The starting design is a 125-residue nanobody that sits against strands and neighbouring loops of a bacterial pyrimidine/purine nucleoside phosphorylase. Every structure here, and every gain, loss or tie, is a computed estimate rather than a measurement.

Target sequence: MSQFDNVSVIKEANVYFDGKCVSHTVIQADGTRKSVGVILPAKLVFNTGAPEIMELLAGQCRVTLAGETESKTYGGGQSFDVPGNSSFEIEVTETLHYVCHFG

Starting design: EVQLVESGGGLVQAGGSLRLFCAASGFTISGYFMAWLRQAPGKRREWVAYIDIGGGTLYADSVRDRFTISRDNAKNTVSLQMNSLKPEDTAIYFCAAYLAGTIVDVDDPGNAAHWGQGTQVTVSS

Predicted complex (target, then binder):
Amino acid sequence: MSQFDNVSVIKEANVYFDGKCVSHTVIQADGTRKSVGVILPAKLVFNTGAPEIMELLAGQCRVTLAGETESKTYGGGQSFDVPGNSSFEIEVTETLHYVCHFG
Amino acid sequence: EVQLVESGGGLVQAGGSLRLFCAASGFTISGYFMAWLRQAPGKRREWVAYIDIGGGTLYADSVRDRFTISRDNAKNTVSLQMNSLKPEDTAIYFCAAYLAGTIVDVDDPGNAAHWGQGTQVTVSS
Repeated sequence: MSQFDNVSVIKEANVYFDGKCVSHTVIQADGTRKSVGVILPAKLVFNTGAPEIMELLAGQCRVTLAGETESKTYGGGQSFDVPGNSSFEIEVTETLHYVCHFG
Repeated sequence: EVQLVESGGGLVQAGGSLRLFCAASGFTISGYFMAWLRQAPGKRREWVAYIDIGGGTLYADSVRDRFTISRDNAKNTVSLQMNSLKPEDTAIYFCAAYLAGTIVDVDDPGNAAHWGQGTQVTVSS
């Protein structure tokens, strides 16, 4: 079981699509910002600003990165990188638990 | 005034092709994720094709390999080349612009920063 230690948590959750995606922002001591959240079964497109690493803790999904024609399946213990100013489609088939790293 | 204006729709036989255009005014598309969506009679608006700031593309499974989205930042336009059209492609097609950091529900896409008014595509058998 992994955890963040000695961090600030923004108390108000980020709630999208009537709760299909919910996250909290975590701020580390050095000012680094992460999102920790859950995505219920859904098909979503994420538009990135900064580059992201999607670390998956549990669940299952299928991901297609913009510009690619094939999708890849990911689950707990896996991660994938997304360039900045890009997008990806994610089809969640089992509720996803994730950490989004912005750098 | 901010506008997205679609054109190029019409009646076409199954198996045929159409090219849709979307012209933006009042803002520049270069900083936006651009998309085409469609709404068939009696159905919810659905996502069709997406092009990010860098030109990377995503497509709905139903149109993959048949439709091609492209952008021309210099002309401030986005286009959708539609090949091998089927009767089920009949819909009003909308151009939309999305900001960075936006999440879009593929089955209920309603959170665009800017929307066009749509252009009708009708595919006869």

Numbering runs sequentially along each chain, not by an antibody scheme, and residues belong to the binder unless marked as the target's. CDR3 pairs with a target strand through backbone hydrogen bonds: G101 and T102 with target N47, V104 with target V45, and V106 with target K43. I103 rests on target Y16, F17, L44 and F46, while D105 forms a salt bridge with target K20. F33 in CDR1 and Y50, D52 and I53 in CDR2 gather around target N47 and N85 to S87, with L58 lying across the adjacent strands. This design is the first reference, and a variant replaces the reference only when predicted to bind better.

Does D105W with V106Y strengthen the binder's hold on the target? No, predicted binding gets weaker. In CDR3, W105 still touches target F17 but loses target L44 and the salt bridge to target K20. Y106 only grazes target K43, without the backbone bond, and I103 also loses target L44. Two bulky rings seem to loosen this end of the loop.

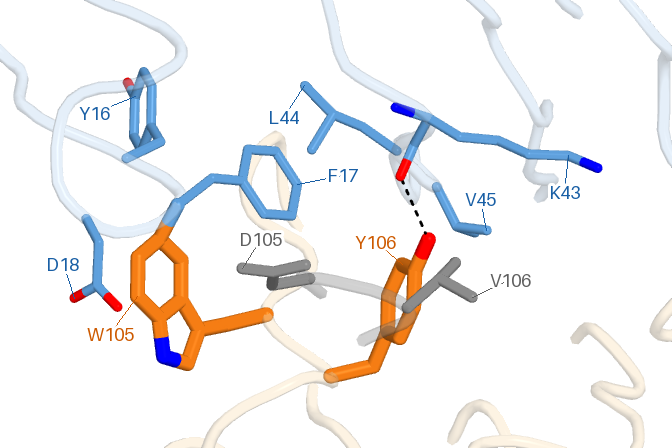
D105W and V106Y near target F17, K43 and L44, with the old binder laid onto the new pose, old side chains gray, new ones orange and target residues blue. In every panel, a dashed line is a polar contact in that particular model; the text follows the consensus of the predictions, so the two can differ.

Is the binder worse than the reference after D52N and D105S? Yes, it is predicted to bind worse. N52 in CDR2 keeps the hydrogen bond to target S86, but the short, neutral S105 reaches neither target K20 nor L44. Y50 also loses target N47 and S87. The missing salt bridge is a plausible cost, though either edit may contribute.

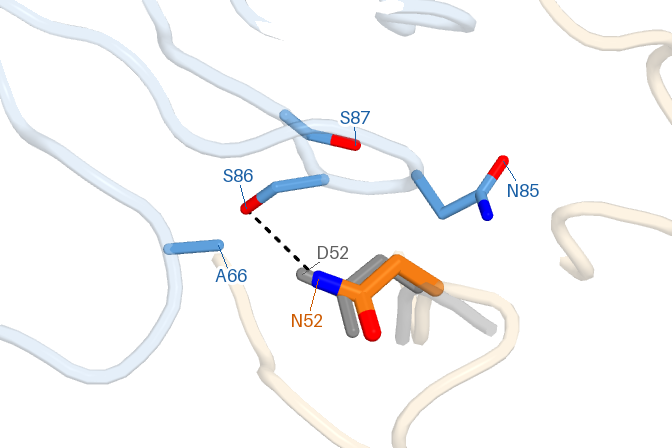
D52N beside target N85, S86 and S87.

Should D105W with V106E go into affinity maturation? No; the pair seems to undermine modelled binding. W105 lies against target F17, K20 and L44 but cannot pair with a charge. E106 keeps its backbone bond and adds a salt bridge to target K43, while losing target L44. The new charge pair apparently does not repay what aspartate and valine supply.

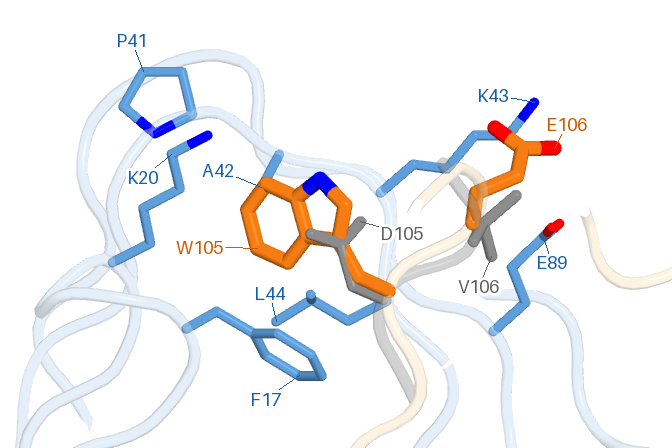
D105W and V106E among target F17, K20, K43 and L44.

What would you expect from V106W alone? Expect weaker binding. Valine touches target K43 and L44 and makes a backbone bond to the former. Tryptophan spreads over target K43, V45 and E89 and gives up that bond, suggesting that a large ring here pulls CDR3 out of its strand pairing.

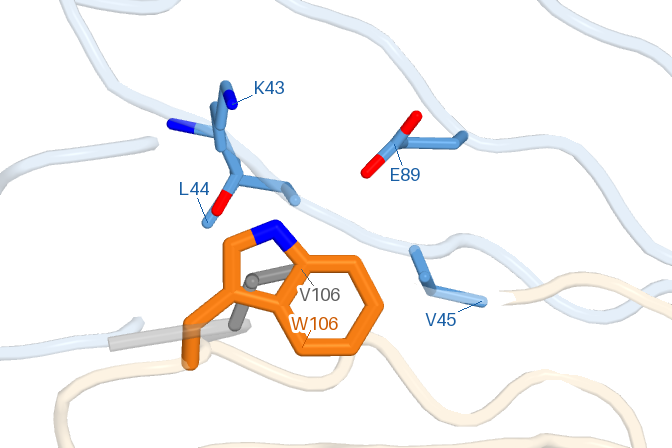
V106W with target K43, L44, V45 and E89.

In what direction, if any, would T57D with V104T move binding? Neither way; the prediction stays about level. Position 57 in CDR2 bonds to target G67, and position 104 in CDR3 to target V45. Both bonds use the backbone and both survive, which may explain the tolerance. Y50 and T102 each lose a hydrogen bond to target N47, while framework W47 gains contact with target V45.

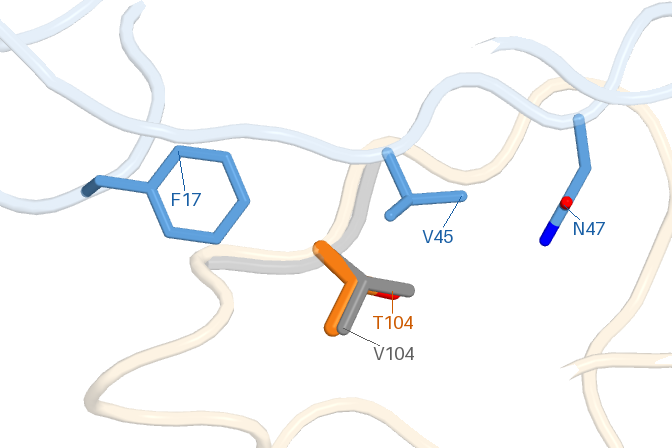
V104T near target F17, V45 and N47.

Do G56R and D105I tighten the binder's grip? No, computed binding weakens. In CDR2, G56 hardly meets the target, whereas arginine touches target A66 and bonds to the backbone of target G84 and N85. I105, however, retains only target F17, Y50 loses target N47 and S87, and framework D61 comes near the like-charged target E89. These costs probably outweigh the new bonds.

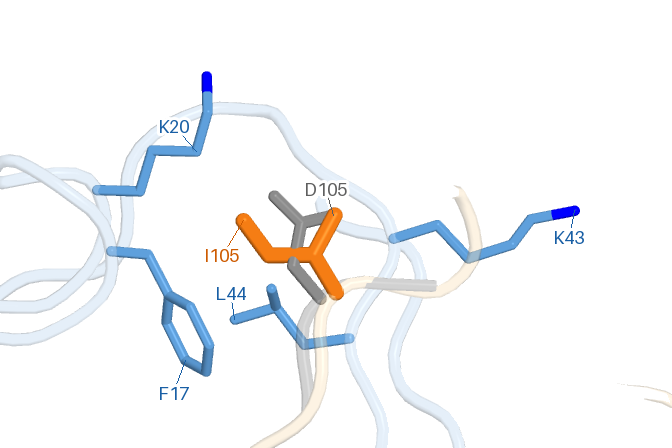
D105I with target F17, K20, K43 and L44.

Do L58Y and V104I leave a worse binder than the reference? Yes, modelled binding is worse. In the reference, L58 fits against target T64, A66, S87, F88 and E89, and V104 pairs with target V45. The variant cannot be placed reliably on the target, so its contacts cannot show which edit is responsible.

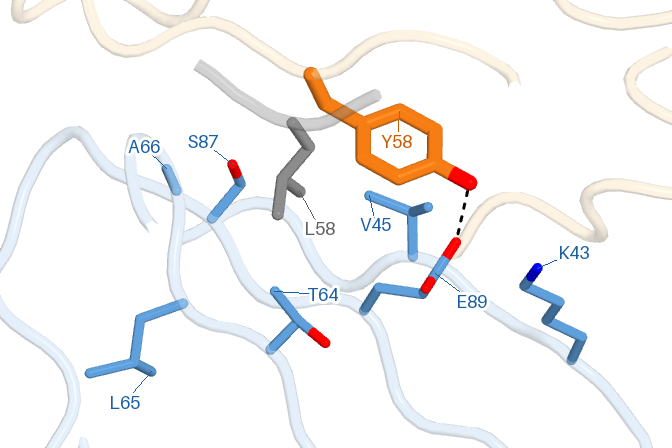
L58Y near target T64, A66, S87 and E89.

Should L58Y by itself go into affinity maturation? No; it is predicted to undermine binding severely. Again the binder's placement is uncertain, but this time a single edit accounts for the result. Tyrosine's longer, rigid ring probably fits poorly on the strand surface that accommodates leucine.

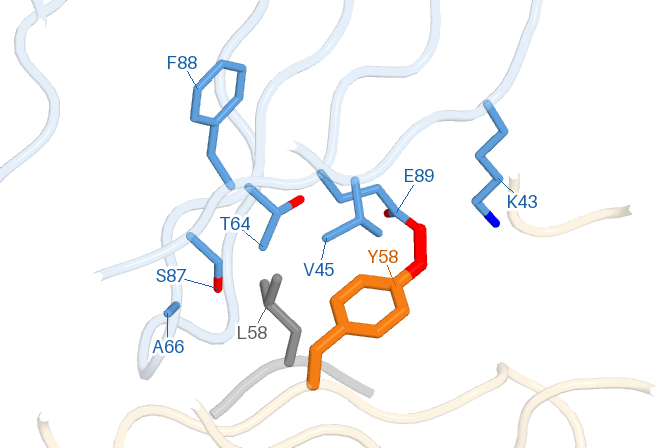
L58Y with target T64, A66, S87, F88 and E89.

What should happen if G56N and Y98A are applied together? Expect weaker binding. N56 settles against target A66 and G67, while position 98 in CDR3 only brushes target N47 before and after. T102 loses a backbone hydrogen bond to target N47. The contacts explain little, though removing the tyrosine ring may deprive CDR3 of internal support.

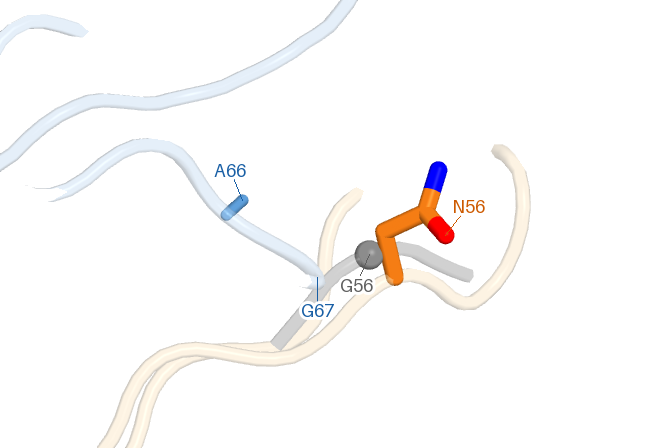
G56N beside target A66 and G67.

Which way, if any, would T102S move binding? Upward, by prediction. Serine keeps the backbone pairing with target N47, and the second hydrogen bond to that residue now comes from its side chain instead of its backbone. Without threonine's methyl group, the hydroxyl may turn more easily toward the amide. T102S joins the reference.

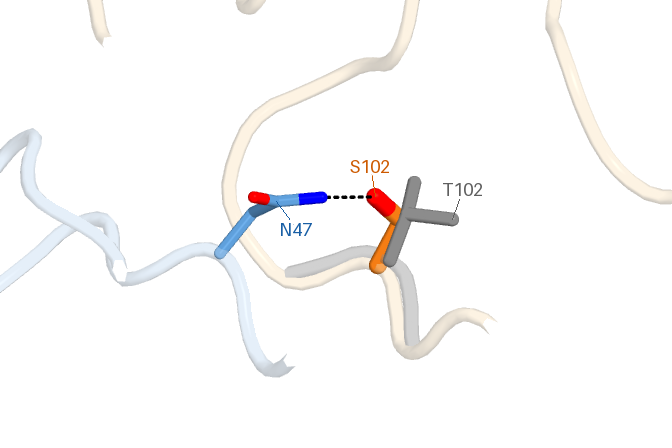
T102S next to target N47.

Do F33H and S102T strengthen the hold on the target? No, predicted binding gets weaker. H33 keeps phenylalanine's contacts with target N47, N85 and S86 and adds a bond to the backbone of target T48. T102 still bonds to target N47, and CDR2 gains bonds to target N85 and S87. These contacts do not explain the decline, but undoing the favorable serine edit is a likely contributor.

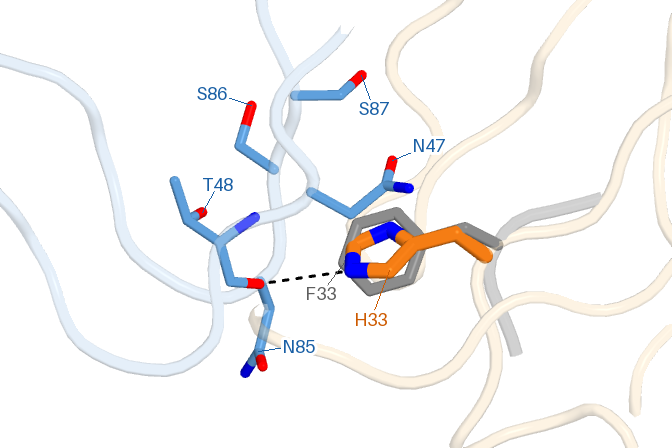
F33H among target N47, T48, N85 and S86.

Is the binder worse after D52N alone? Yes, it binds worse in the model. Asparagine still touches target S86 but loses aspartate's hydrogen bond, and Y50 slips off target S87. That bond survives in the earlier variant containing D52N, so its loss may not be the whole explanation.

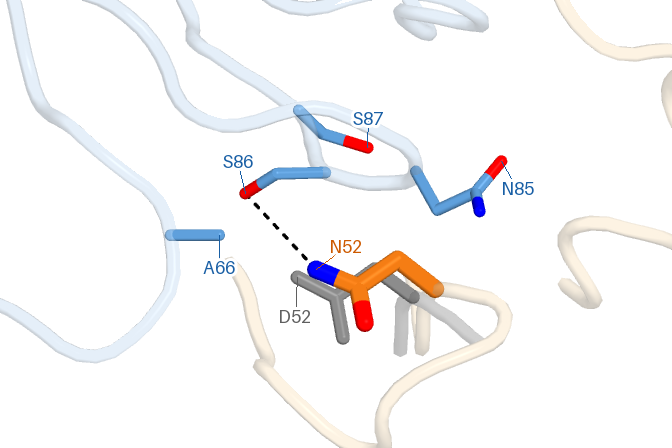
D52N with target A66, N85, S86 and S87.

Does D52N belong in affinity maturation when paired with V104I? No; the pair seems to lower computed affinity. N52 keeps the bond to target S86 here, and the larger I104 adds side-chain contact with target V45 to its backbone bond. No lost contact accounts for the result, although D52N is already unfavorable alone.

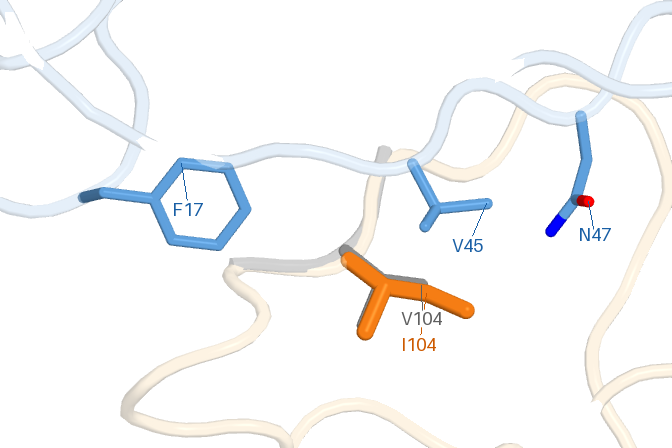
V104I near target F17, V45 and N47.

What would you expect from D52T together with T57E? Expect stronger binding. T52 gives up the hydrogen bond to target S86 but rests against both target S86 and S87, while E57 keeps the backbone bond to target G67. A snug fit of threonine's branched side chain may matter more than that lost bond, though neither edit is tested alone. Both enter the reference.

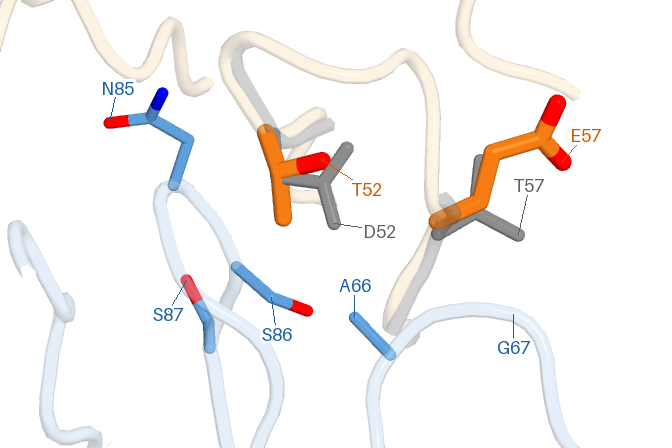
D52T and T57E with target A66, G67, S86 and S87.

In what direction, if any, would F33H with Y50S shift binding? Upward, in the model. Histidine preserves the ring contacts at position 33 and uses its polar ring to bond to the backbone of target T48. S50 gives up tyrosine's contacts with target V45, N47 and S87, while W47 gains target V45. The smaller residue may leave its neighbours room to settle, but the credit belongs to the pair, and both edits are carried forward.

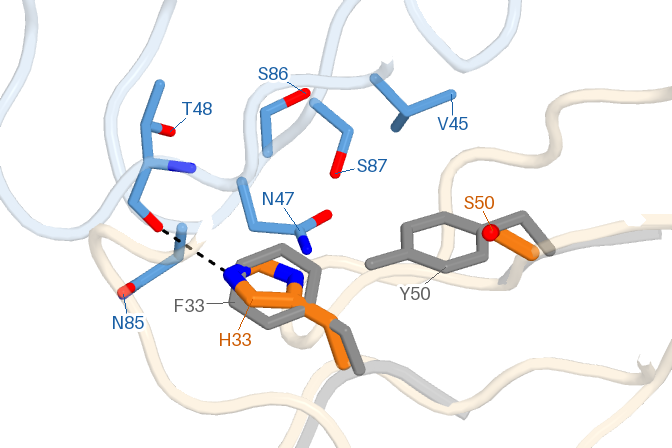
F33H and Y50S around target V45, N47, T48 and S87.

Do G56T and Y98Q improve the binder's grip? No, predicted binding becomes far weaker. T56 touches target A66 and Q98 gains a hydrogen bond to target N47, but G54 loses its backbone bond to target N85. Glycine's flexibility may be needed for the CDR2 turn, or tyrosine's bulk for the shape of CDR3; this variant cannot separate the two.

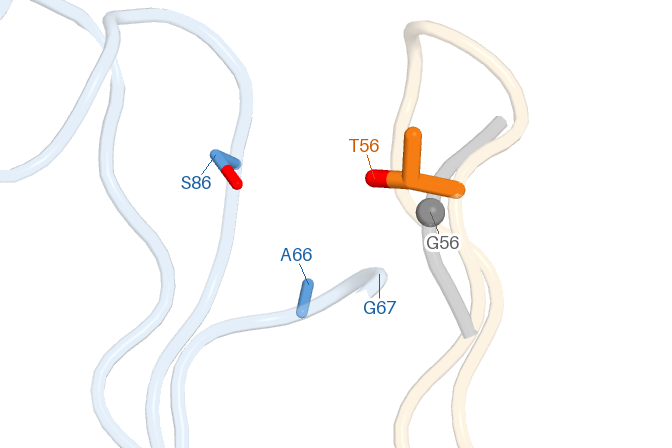
G56T near target A66, G67 and S86.

Is the binder worse than the reference after L58S and Y98T? Yes, it is computed to bind far worse. No dependable placement emerges, so the new contacts are unknown. Serine is probably too small and polar to cover target T64, A66, S87 and F88 as leucine does, and replacing Y98 may add to the cost.

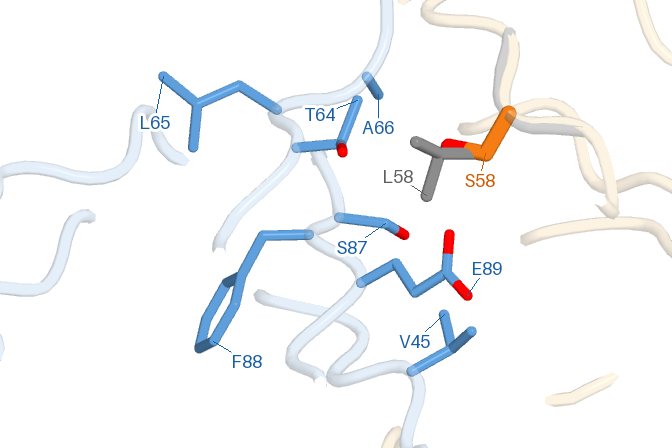
L58S near target T64, A66, S87 and F88, with the variant laid onto the earlier design's pose.

Should T52V and G101L go into affinity maturation? No; together they sharply undermine predicted binding. V52 adds contact with target A66 and N85, but L101 loses glycine's backbone bond to target N47 and only skims the surface. A100 gains a backbone bond to target T48, suggesting that CDR3 rearranges to accommodate leucine, although T52V may share the blame.

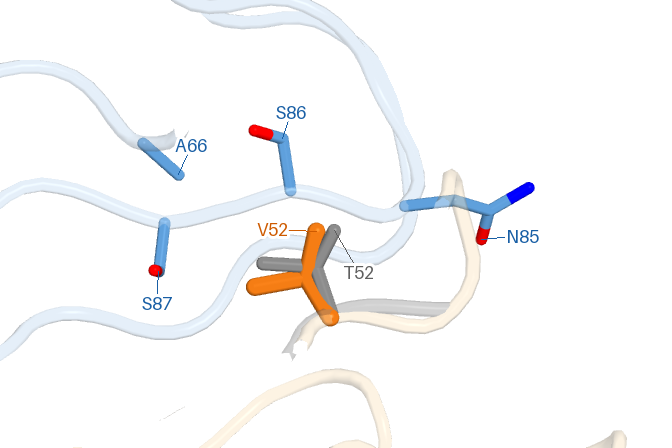
T52V among target A66, N85, S86 and S87.

The best design overall carries F33H, Y50S, D52T, T57E and T102S. It is predicted to bind far better than the starting design, with a confidently modelled interface that also includes a salt bridge from framework D61 to target K43.

Final design: EVQLVESGGGLVQAGGSLRLFCAASGFTISGYHMAWLRQAPGKRREWVASITIGGGELYADSVRDRFTISRDNAKNTVSLQMNSLKPEDTAIYFCAAYLAGSIVDVDDPGNAAHWGQGTQVTVSS

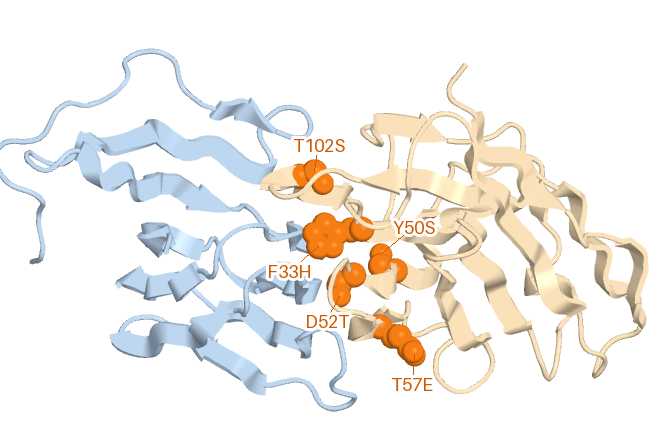
The whole final complex, with the target pale blue, the binder pale orange and side chains that differ from the start as orange spheres.

For this target, the predictions favor a CDR3 whose backbone pairs with the strand from target K43 to N47. That means glycine at 101, a small hydroxyl side chain at 102, hydrophobic isoleucine at 103 against the target's aromatic patch, aspartate at 105 facing target K20, and compact valine at 106. In CDR1 and CDR2 they favor leucine at 58, histidine at 33 together with serine at 50, and threonine at 52 together with glutamate at 57. Positions 57 and 104 work mainly through their backbones and appear to allow some variety.

The predictions argue against tyrosine at 58, tryptophan at 106 and asparagine at 52, each unfavorable alone. They also suggest keeping G56, Y98, G101 and D105, though that evidence comes only from paired edits. Above all, they favor preserving the backbone pairing and the salt bridge to target K20 over adding side-chain contacts at their expense.